Side-chain replacements in a minibinder for a DUF4304 protein

The target was the DUF4304 domain-containing protein from Breznakia sp. PF5-3.

Target sequence: MDTKIYNKQMRIFTKKMKELGFQKWKSTFFVRRTEYDVVEEIHIQKRSDGKEVTGNYSFSLLYQPYQAIKFETSSRFGRLIYGKDHWWPLETEADCEKAFDDFYNIIKEKIIPEFNSFHDVNSILELTTKKMMFYQYYFKVILNLYYNNYKIAQETYNYLNEHFNEVNKDEDDSFFLNQYKEKMKEIPVEVFSNSKKCKAFLTSNMETNIKIIKYPFK

Starting binder sequence: DEIFDKYWDAVDAFARRAGYSLSDKAIRKGIKLAKEEGIGYEKKSFRKNFPKVFKEVEKIFLEDDD

Computed backbone of the complex, before any changes:
Amino acid sequence: MDTKIYNKQMRIFTKKMKELGFQKWKSTFFVRRTEYDVVEEIHIQKRSDGKEVTGNYSFSLLYQPYQAIKFETSSRFGRLIYGKDHWWPLETEADCEKAFDDFYNIIKEKIIPEFNSFHDVNSILELTTKKMMFYQYYFKVILNLYYNNYKIAQETYNYLNEHFNEVNKDEDDSFFLNQYKEKMKEIPVEVFSNSKKCKAFLTSNMETNIKIIKYPFK
Amino acid sequence: DEIFDKYWDAVDAFARRAGYSLSDKAIRKGIKLAKEEGIGYEKKSFRKNFPKVFKEVEKIFLEDDD
Repeated sequence: MDTKIYNKQMRIFTKKMKELGFQKWKSTFFVRRTEYDVVEEIHIQKRSDGKEVTGNYSFSLLYQPYQAIKFETSSRFGRLIYGKDHWWPLETEADCEKAFDDFYNIIKEKIIPEFNSFHDVNSILELTTKKMMFYQYYFKVILNLYYNNYKIAQETYNYLNEHFNEVNKDEDDSFFLNQYKEKMKEIPVEVFSNSKKCKAFLTSNMETNIKIIKYPFK
Repeated sequence: DEIFDKYWDAVDAFARRAGYSLSDKAIRKGIKLAKEEGIGYEKKSFRKNFPKVFKEVEKIFLEDDD
């Protein structure tokens, strides 16, 4: 399938995504920052042989300590629609048009409504990954700091710290375990008892993340 | 081709677990680096050895403006 045909469909898709409030980022990503400082991300991923394409969607808490690009949940469009991975063929011009039409409809009718349901700690936590128990606790800490629930944030942090090995019992890679330990060290003790320091911490994180990651929004 | 796809999946899965949704360009460079270091695509071996080059992949992704 001709690259010009794919690029034309991507340009059309990009215009439609801008109408939904997304900005294009790093050529194949579409991102937007919500009023709750969640970064919502759509990634159009072409298969390595160029004969298939799929989409990924995810979100990230903009106010978490910098660790590069962080996505609290990530899933593929096929898992959302068919319950399993699905790649759209790119053999013909009609295939390409159908793929991008399907992507737009999935985003507009399924993904955006799910993203728009994020209003509180519990709704966001329900959508975080269940595979990595560390992140269930870690994001609960960060979310409760953002929503000014300092007691719950402190209790969750203390539990995660005291039970680190139990929470991470299924993780046997030292790389990820060390990453988790570093993430915990990045949360200053003062944020749990001083709302002004907590707000400054979260604001500084957002500024750092936007600058270092080079998000197209402000 | 089948081998390339296995490397692609291995790099992508590792990066997503580390918190990155890498661009295609970054994934391709991760594959190149893995092959240069003799890192195979088998899941357990890849996860153990890919950290050796992952910092460079991260740098490439963050510096890529396109």

All structures and outcomes described here were computed predictions, and none was measured in an experiment.

The first step, F54L in the binder's third helix, was predicted to enhance affinity greatly over the starting design. Phenylalanine had only grazed target F175, whereas leucine packed against it, suggesting that the smaller, branched side chain fitted better beside that ring. Binder R16 also exchanged a hydrogen bond to target S74 for packing against target R76. This variant became the incumbent, the best design so far and the basis for the next step.

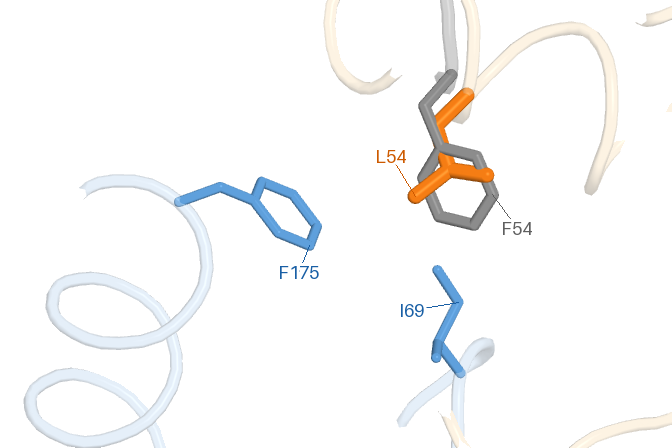
F54L beside target I69 and F175, with the old side chain gray, the new one orange and target residues blue. These views use one predicted model apiece and draw its polar contacts as dashes; only those that persist from model to model count as bonds in the text.

For E63L, near the end of the third helix, the computed change in binding was a large decrease. Glutamate had made only glancing contact with target K214, and the leucine variant could not be placed reliably on the target. Losing a negative charge near that lysine may have mattered, although so faint a contact hardly explained the size of the effect. E63 was retained.

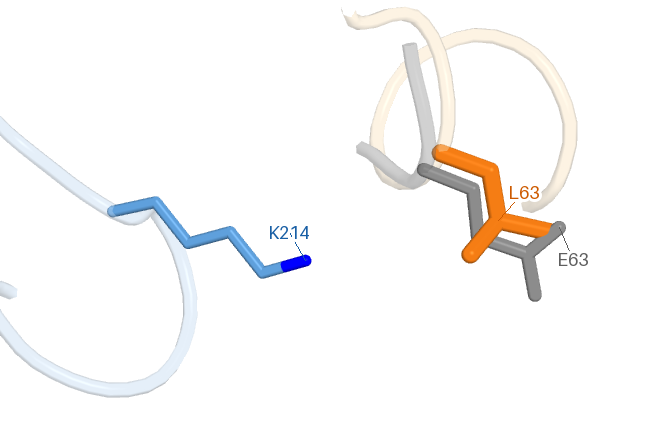
E63L beside target K214.

The replacement E58K, in the same helix, greatly weakened predicted binding relative to the incumbent. Glutamate had rested against target A68 and I69; with lysine, no dependable binding arrangement emerged. Since both side chains offer methylene groups for packing, the reversed charge or greater length was the likelier cause. The incumbent stood.

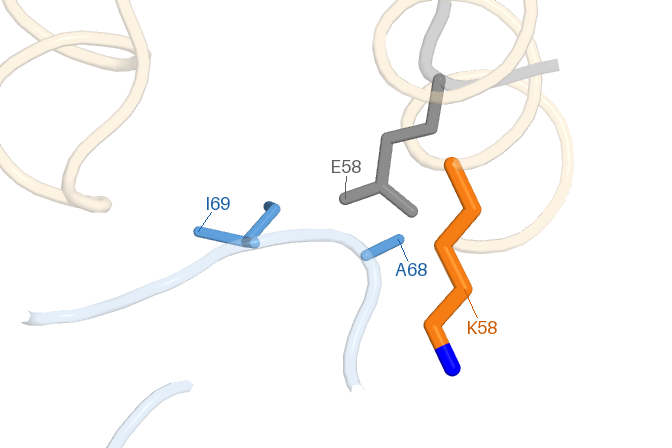
E58K laid onto the earlier design's pose, with target A68 and I69.

Judged against the incumbent, the S21D variant had a looser modelled hold on the target. In the loop after the first helix, aspartate kept serine's contact with target F29 and added packing and a hydrogen bond to target H43, while binder R16 and L62 also found new partners. However, the carboxylate lay close to target E41, and repulsion between the two acids probably outweighed these gains. Serine stayed.

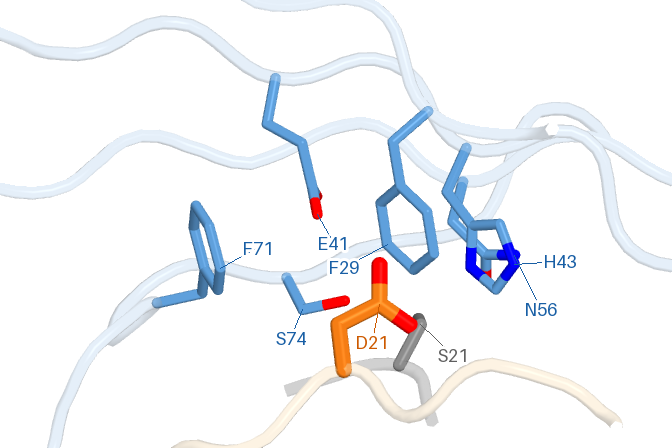
S21D among target F29, E41, H43 and N56.

With D64S, in the binder's C-terminal tail, predicted binding improved. Both residues made a backbone hydrogen bond to target K26, so the local contact did not explain the gain. Elsewhere, binder Y20 acquired a hydrogen bond to target Q179 and binder L62 settled against target I213, which suggested an indirect benefit. D64S was carried forward.

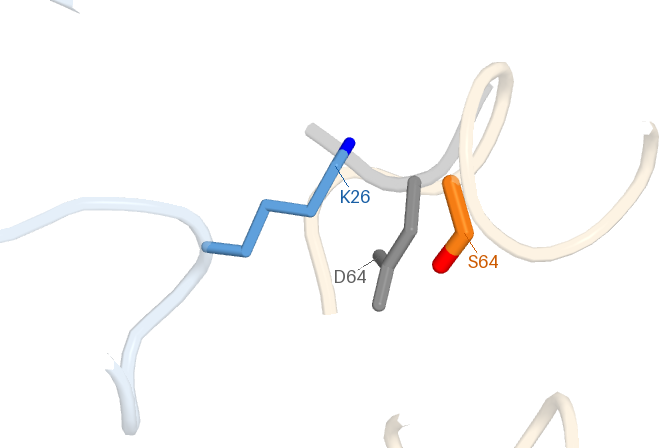
D64S beside target K26.

The variant combining G19W, P51Y and F61D was expected to bind far worse and was dropped. In the incumbent, loop residue G19 had lightly brushed target K70, F71 and E72. In the third helix, P51 had packed against target F175, and F61 against target W25, K26, F29 and I69. The variant yielded no trustworthy complex. Added bulk at the first two sites, or a charge on a largely hydrophobic patch at the third, could each have contributed.

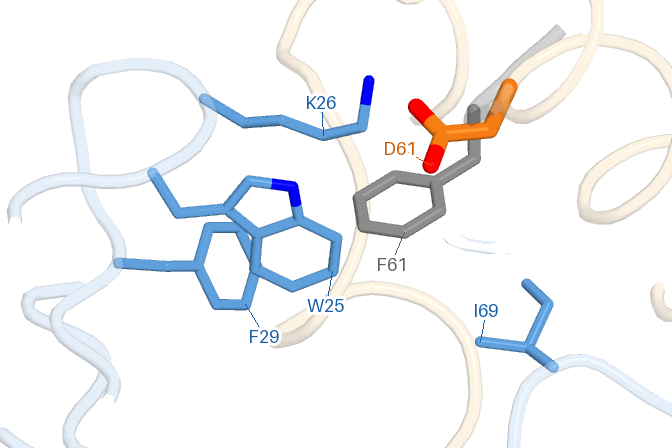
F61D laid onto the earlier design's pose, with target W25, K26, F29 and I69.

G19R, compared with the incumbent, was predicted to reduce affinity sharply. Arginine reached target I69, F71 and Y135, and its backbone bonded to that of target K70. Meanwhile, binder Y20 lost its hydrogen bond to target Q179, and binder E58 lost its packing against target A68 and I69. The long side chain apparently made its contacts at the expense of the surrounding interface, and the replacement was rejected.

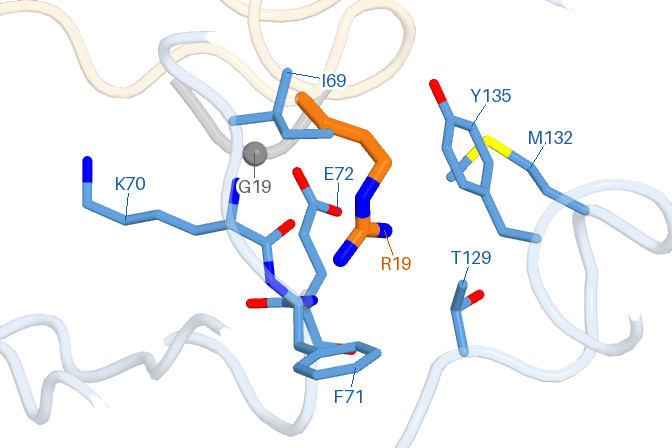
G19R among target I69, K70, F71 and Y135.

For G30V in the second helix, E42D in the following loop and I60V in the third helix, the computed change was an increase in binding. None of these positions touched the target steadily, before or after, but the binder shifted. Its W8 gained packing against target W87, its D9 a salt bridge with target R47, and its A18 a backbone hydrogen bond with target K70. In exchange, binder D5 lost its bond to target S48, and binder F14 and A18 parted from target F176. Changes within the binder may have reseated it, though no single replacement could be credited. All three entered the incumbent.

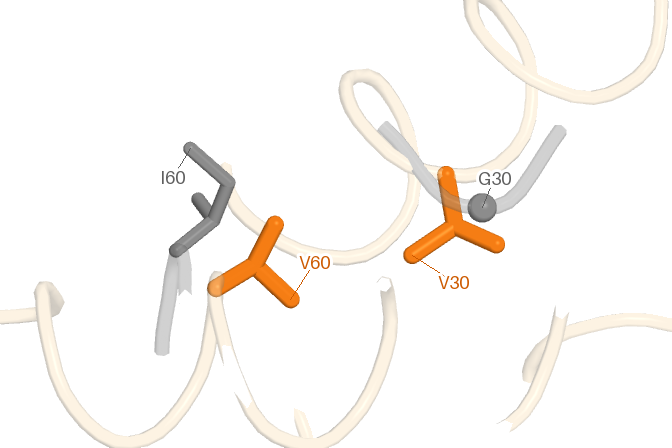
G30V and I60V, with no target residue close enough to be drawn.

Together, G19S, F61M and L62M left predicted binding much weaker than the incumbent's. Binder G19 had skimmed target K70 and E72, binder F61 had lain against target W25, K26 and F29, and its helical neighbor L62 had met target I212 and I213. The variant's position on the target was uncertain. Flexible methionines may have filled these patches less well, or the loop may have needed glycine; this step could not separate the two. None was kept.

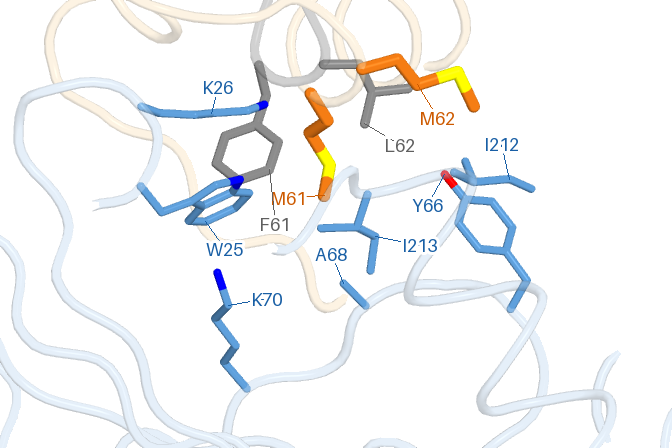
L62M and F61M near target W25, K26, I212 and I213.

Against the incumbent, the L22T variant's modelled grip was far looser. This loop leucine had bonded to target Q45 through its backbone, which threonine could in principle also do, yet no reliable complex was found. The contact therefore offered little explanation. A shorter, polar, beta-branched side chain perhaps supported the loop's shape less well. Leucine remained.

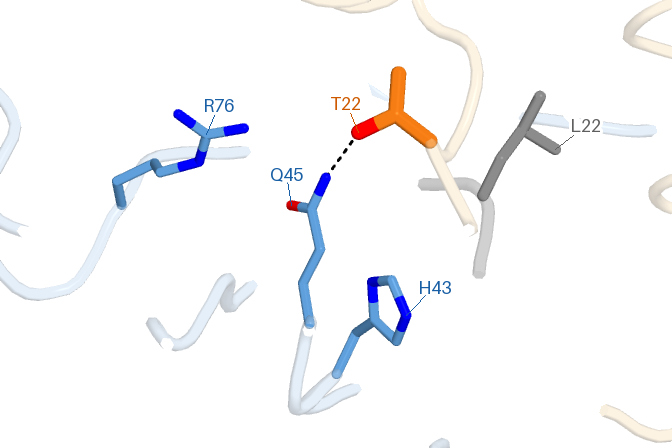
L22T near target H43, Q45 and R76.

When G19W was made alone, predicted binding became much worse. Where glycine had sat at the edge of target K70 and E72, tryptophan left the binder without a convincing placement. This replacement was thus sufficient for a loss like that of the earlier combination containing it, without clearing P51Y or F61D. Taken with G19R, it suggested that the loop needed glycine's small size or backbone freedom. Glycine was retained.

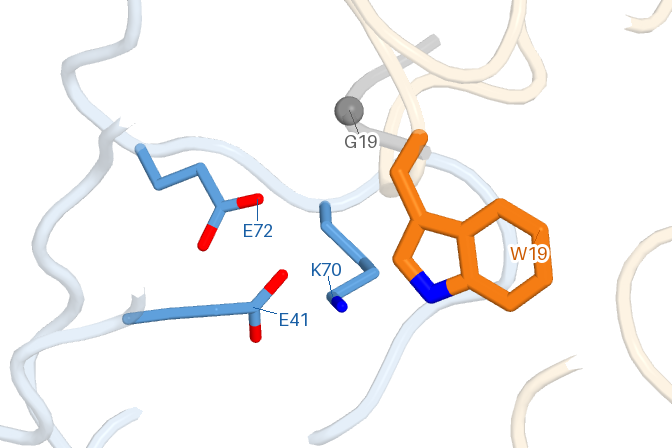
G19W laid onto the earlier design's pose, with target E41, K70 and E72.

The variant carrying D9N, L22S and F61Y was expected to bind far less well and was set aside. It had no well-defined place on the target. D9N removed the first-helix charge that had paired with target R47, L22S put another small polar residue in the loop by target Q45, and F61Y added a hydroxyl to the ring that had met target W25, K26 and F29. The L22T result cast suspicion on L22S, but its share remained unknown.

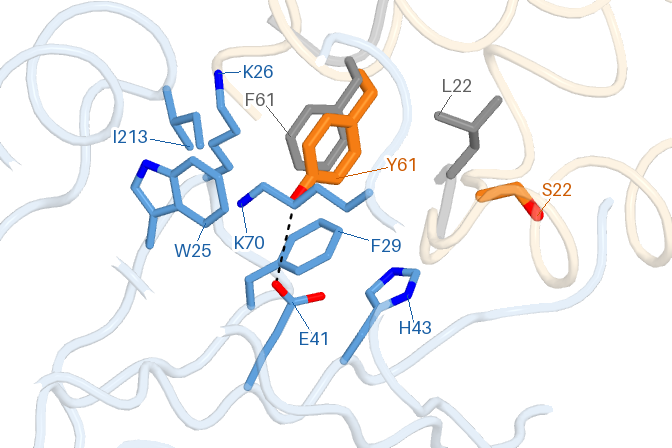
F61Y and L22S near target W25, K26, F29 and H43.

R17L, in the first helix, was predicted to leave affinity about equal to the incumbent's. Leucine gave up arginine's salt bridge with target E171 but still packed against target F176. The ion pair may have contributed little, or hydrophobic contact may have offset its loss. The incumbent kept arginine.

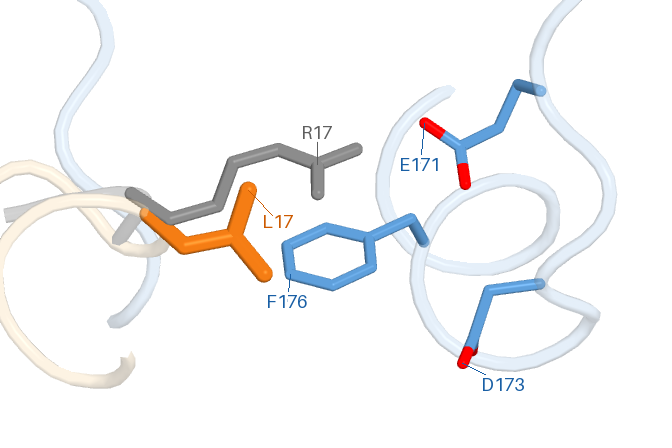
R17L near target E171, D173 and F176.

For F4Y, near the start of the first helix, computed binding showed essentially no change. Phenylalanine had packed against target S48, which tyrosine scarcely reached, suggesting that this contact carried little weight. The replacement was not adopted.

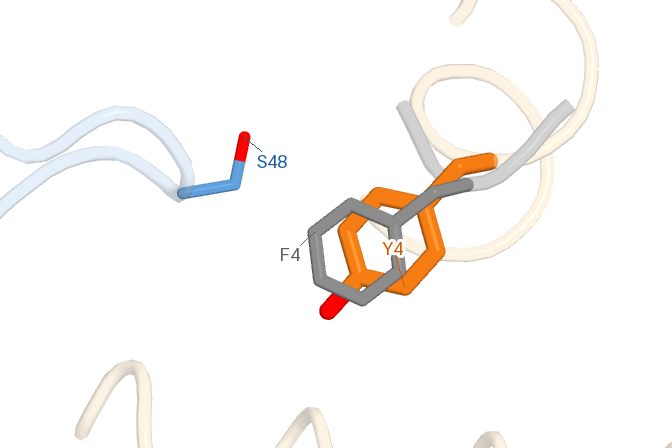
F4Y beside target S48.

The reversion S64D left predicted binding about level with the incumbent's. The tail's backbone hydrogen bond to target K26 again survived the exchange. Serine's earlier advantage did not reappear, so it may have depended on the sequence and pose of the time. S64 stayed in place.

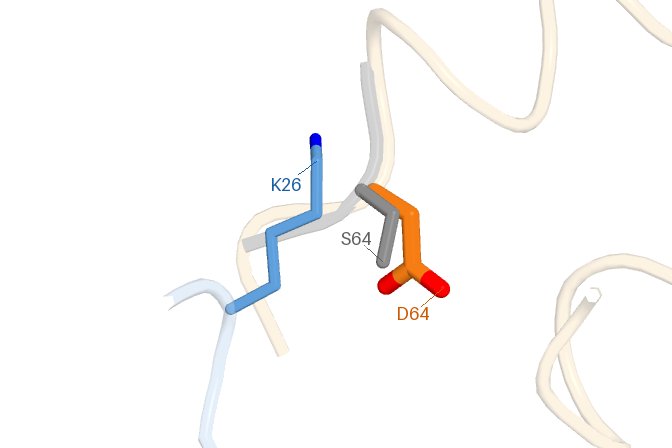
S64D beside target K26.

The best design overall carried G30V, E42D, F54L, I60V and D64S. It was predicted to bind far better than the starting design, and its interface was modelled with confidence.

Final binder sequence: DEIFDKYWDAVDAFARRAGYSLSDKAIRKVIKLAKEEGIGYDKKSFRKNFPKVLKEVEKVFLESDD

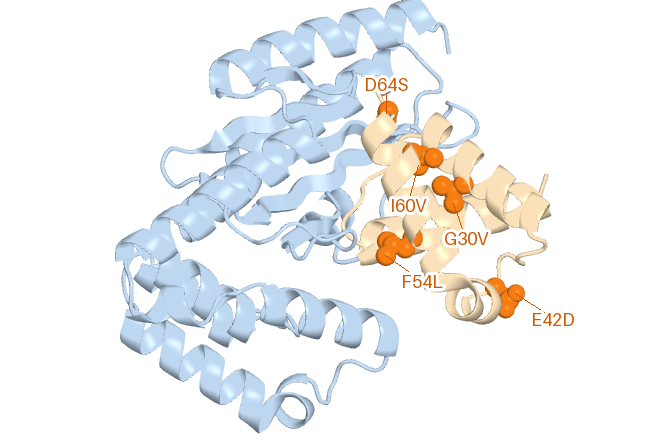
The whole final complex, with the target pale blue, the binder pale orange and the side chains that differ from the start as orange spheres.

For this target, the predictions favored a well-fitted hydrophobic face on the binder's third helix. F50, P51 and L54 gathered around target F175, with leucine clearly preferred to phenylalanine at 54. Binder F61 covered target W25, K26 and F29, and binder L62 met target I212 and I213, although neither was varied alone. Glutamate was favored over lysine at binder position 58, where it finally bonded to target Y66, and over leucine at 63. On the first helix, aromatic W8 met target W87, while acidic D9 and D12 paired with target R47 and R76. Binder positions 4 and 17 tolerated the replacements tried, and position 64 bonded through its backbone with either serine or aspartate.

In the loop after the first helix, the predictions favored glycine at 19, leucine at 22 and a small neutral serine at 21, which ended up bonded to target H43 and N56. They disfavored bulk at 19, threonine at 22 and an acid near target E41. New contacts in this loop did not ensure better predicted binding, whereas a group of replacements away from the interface improved it.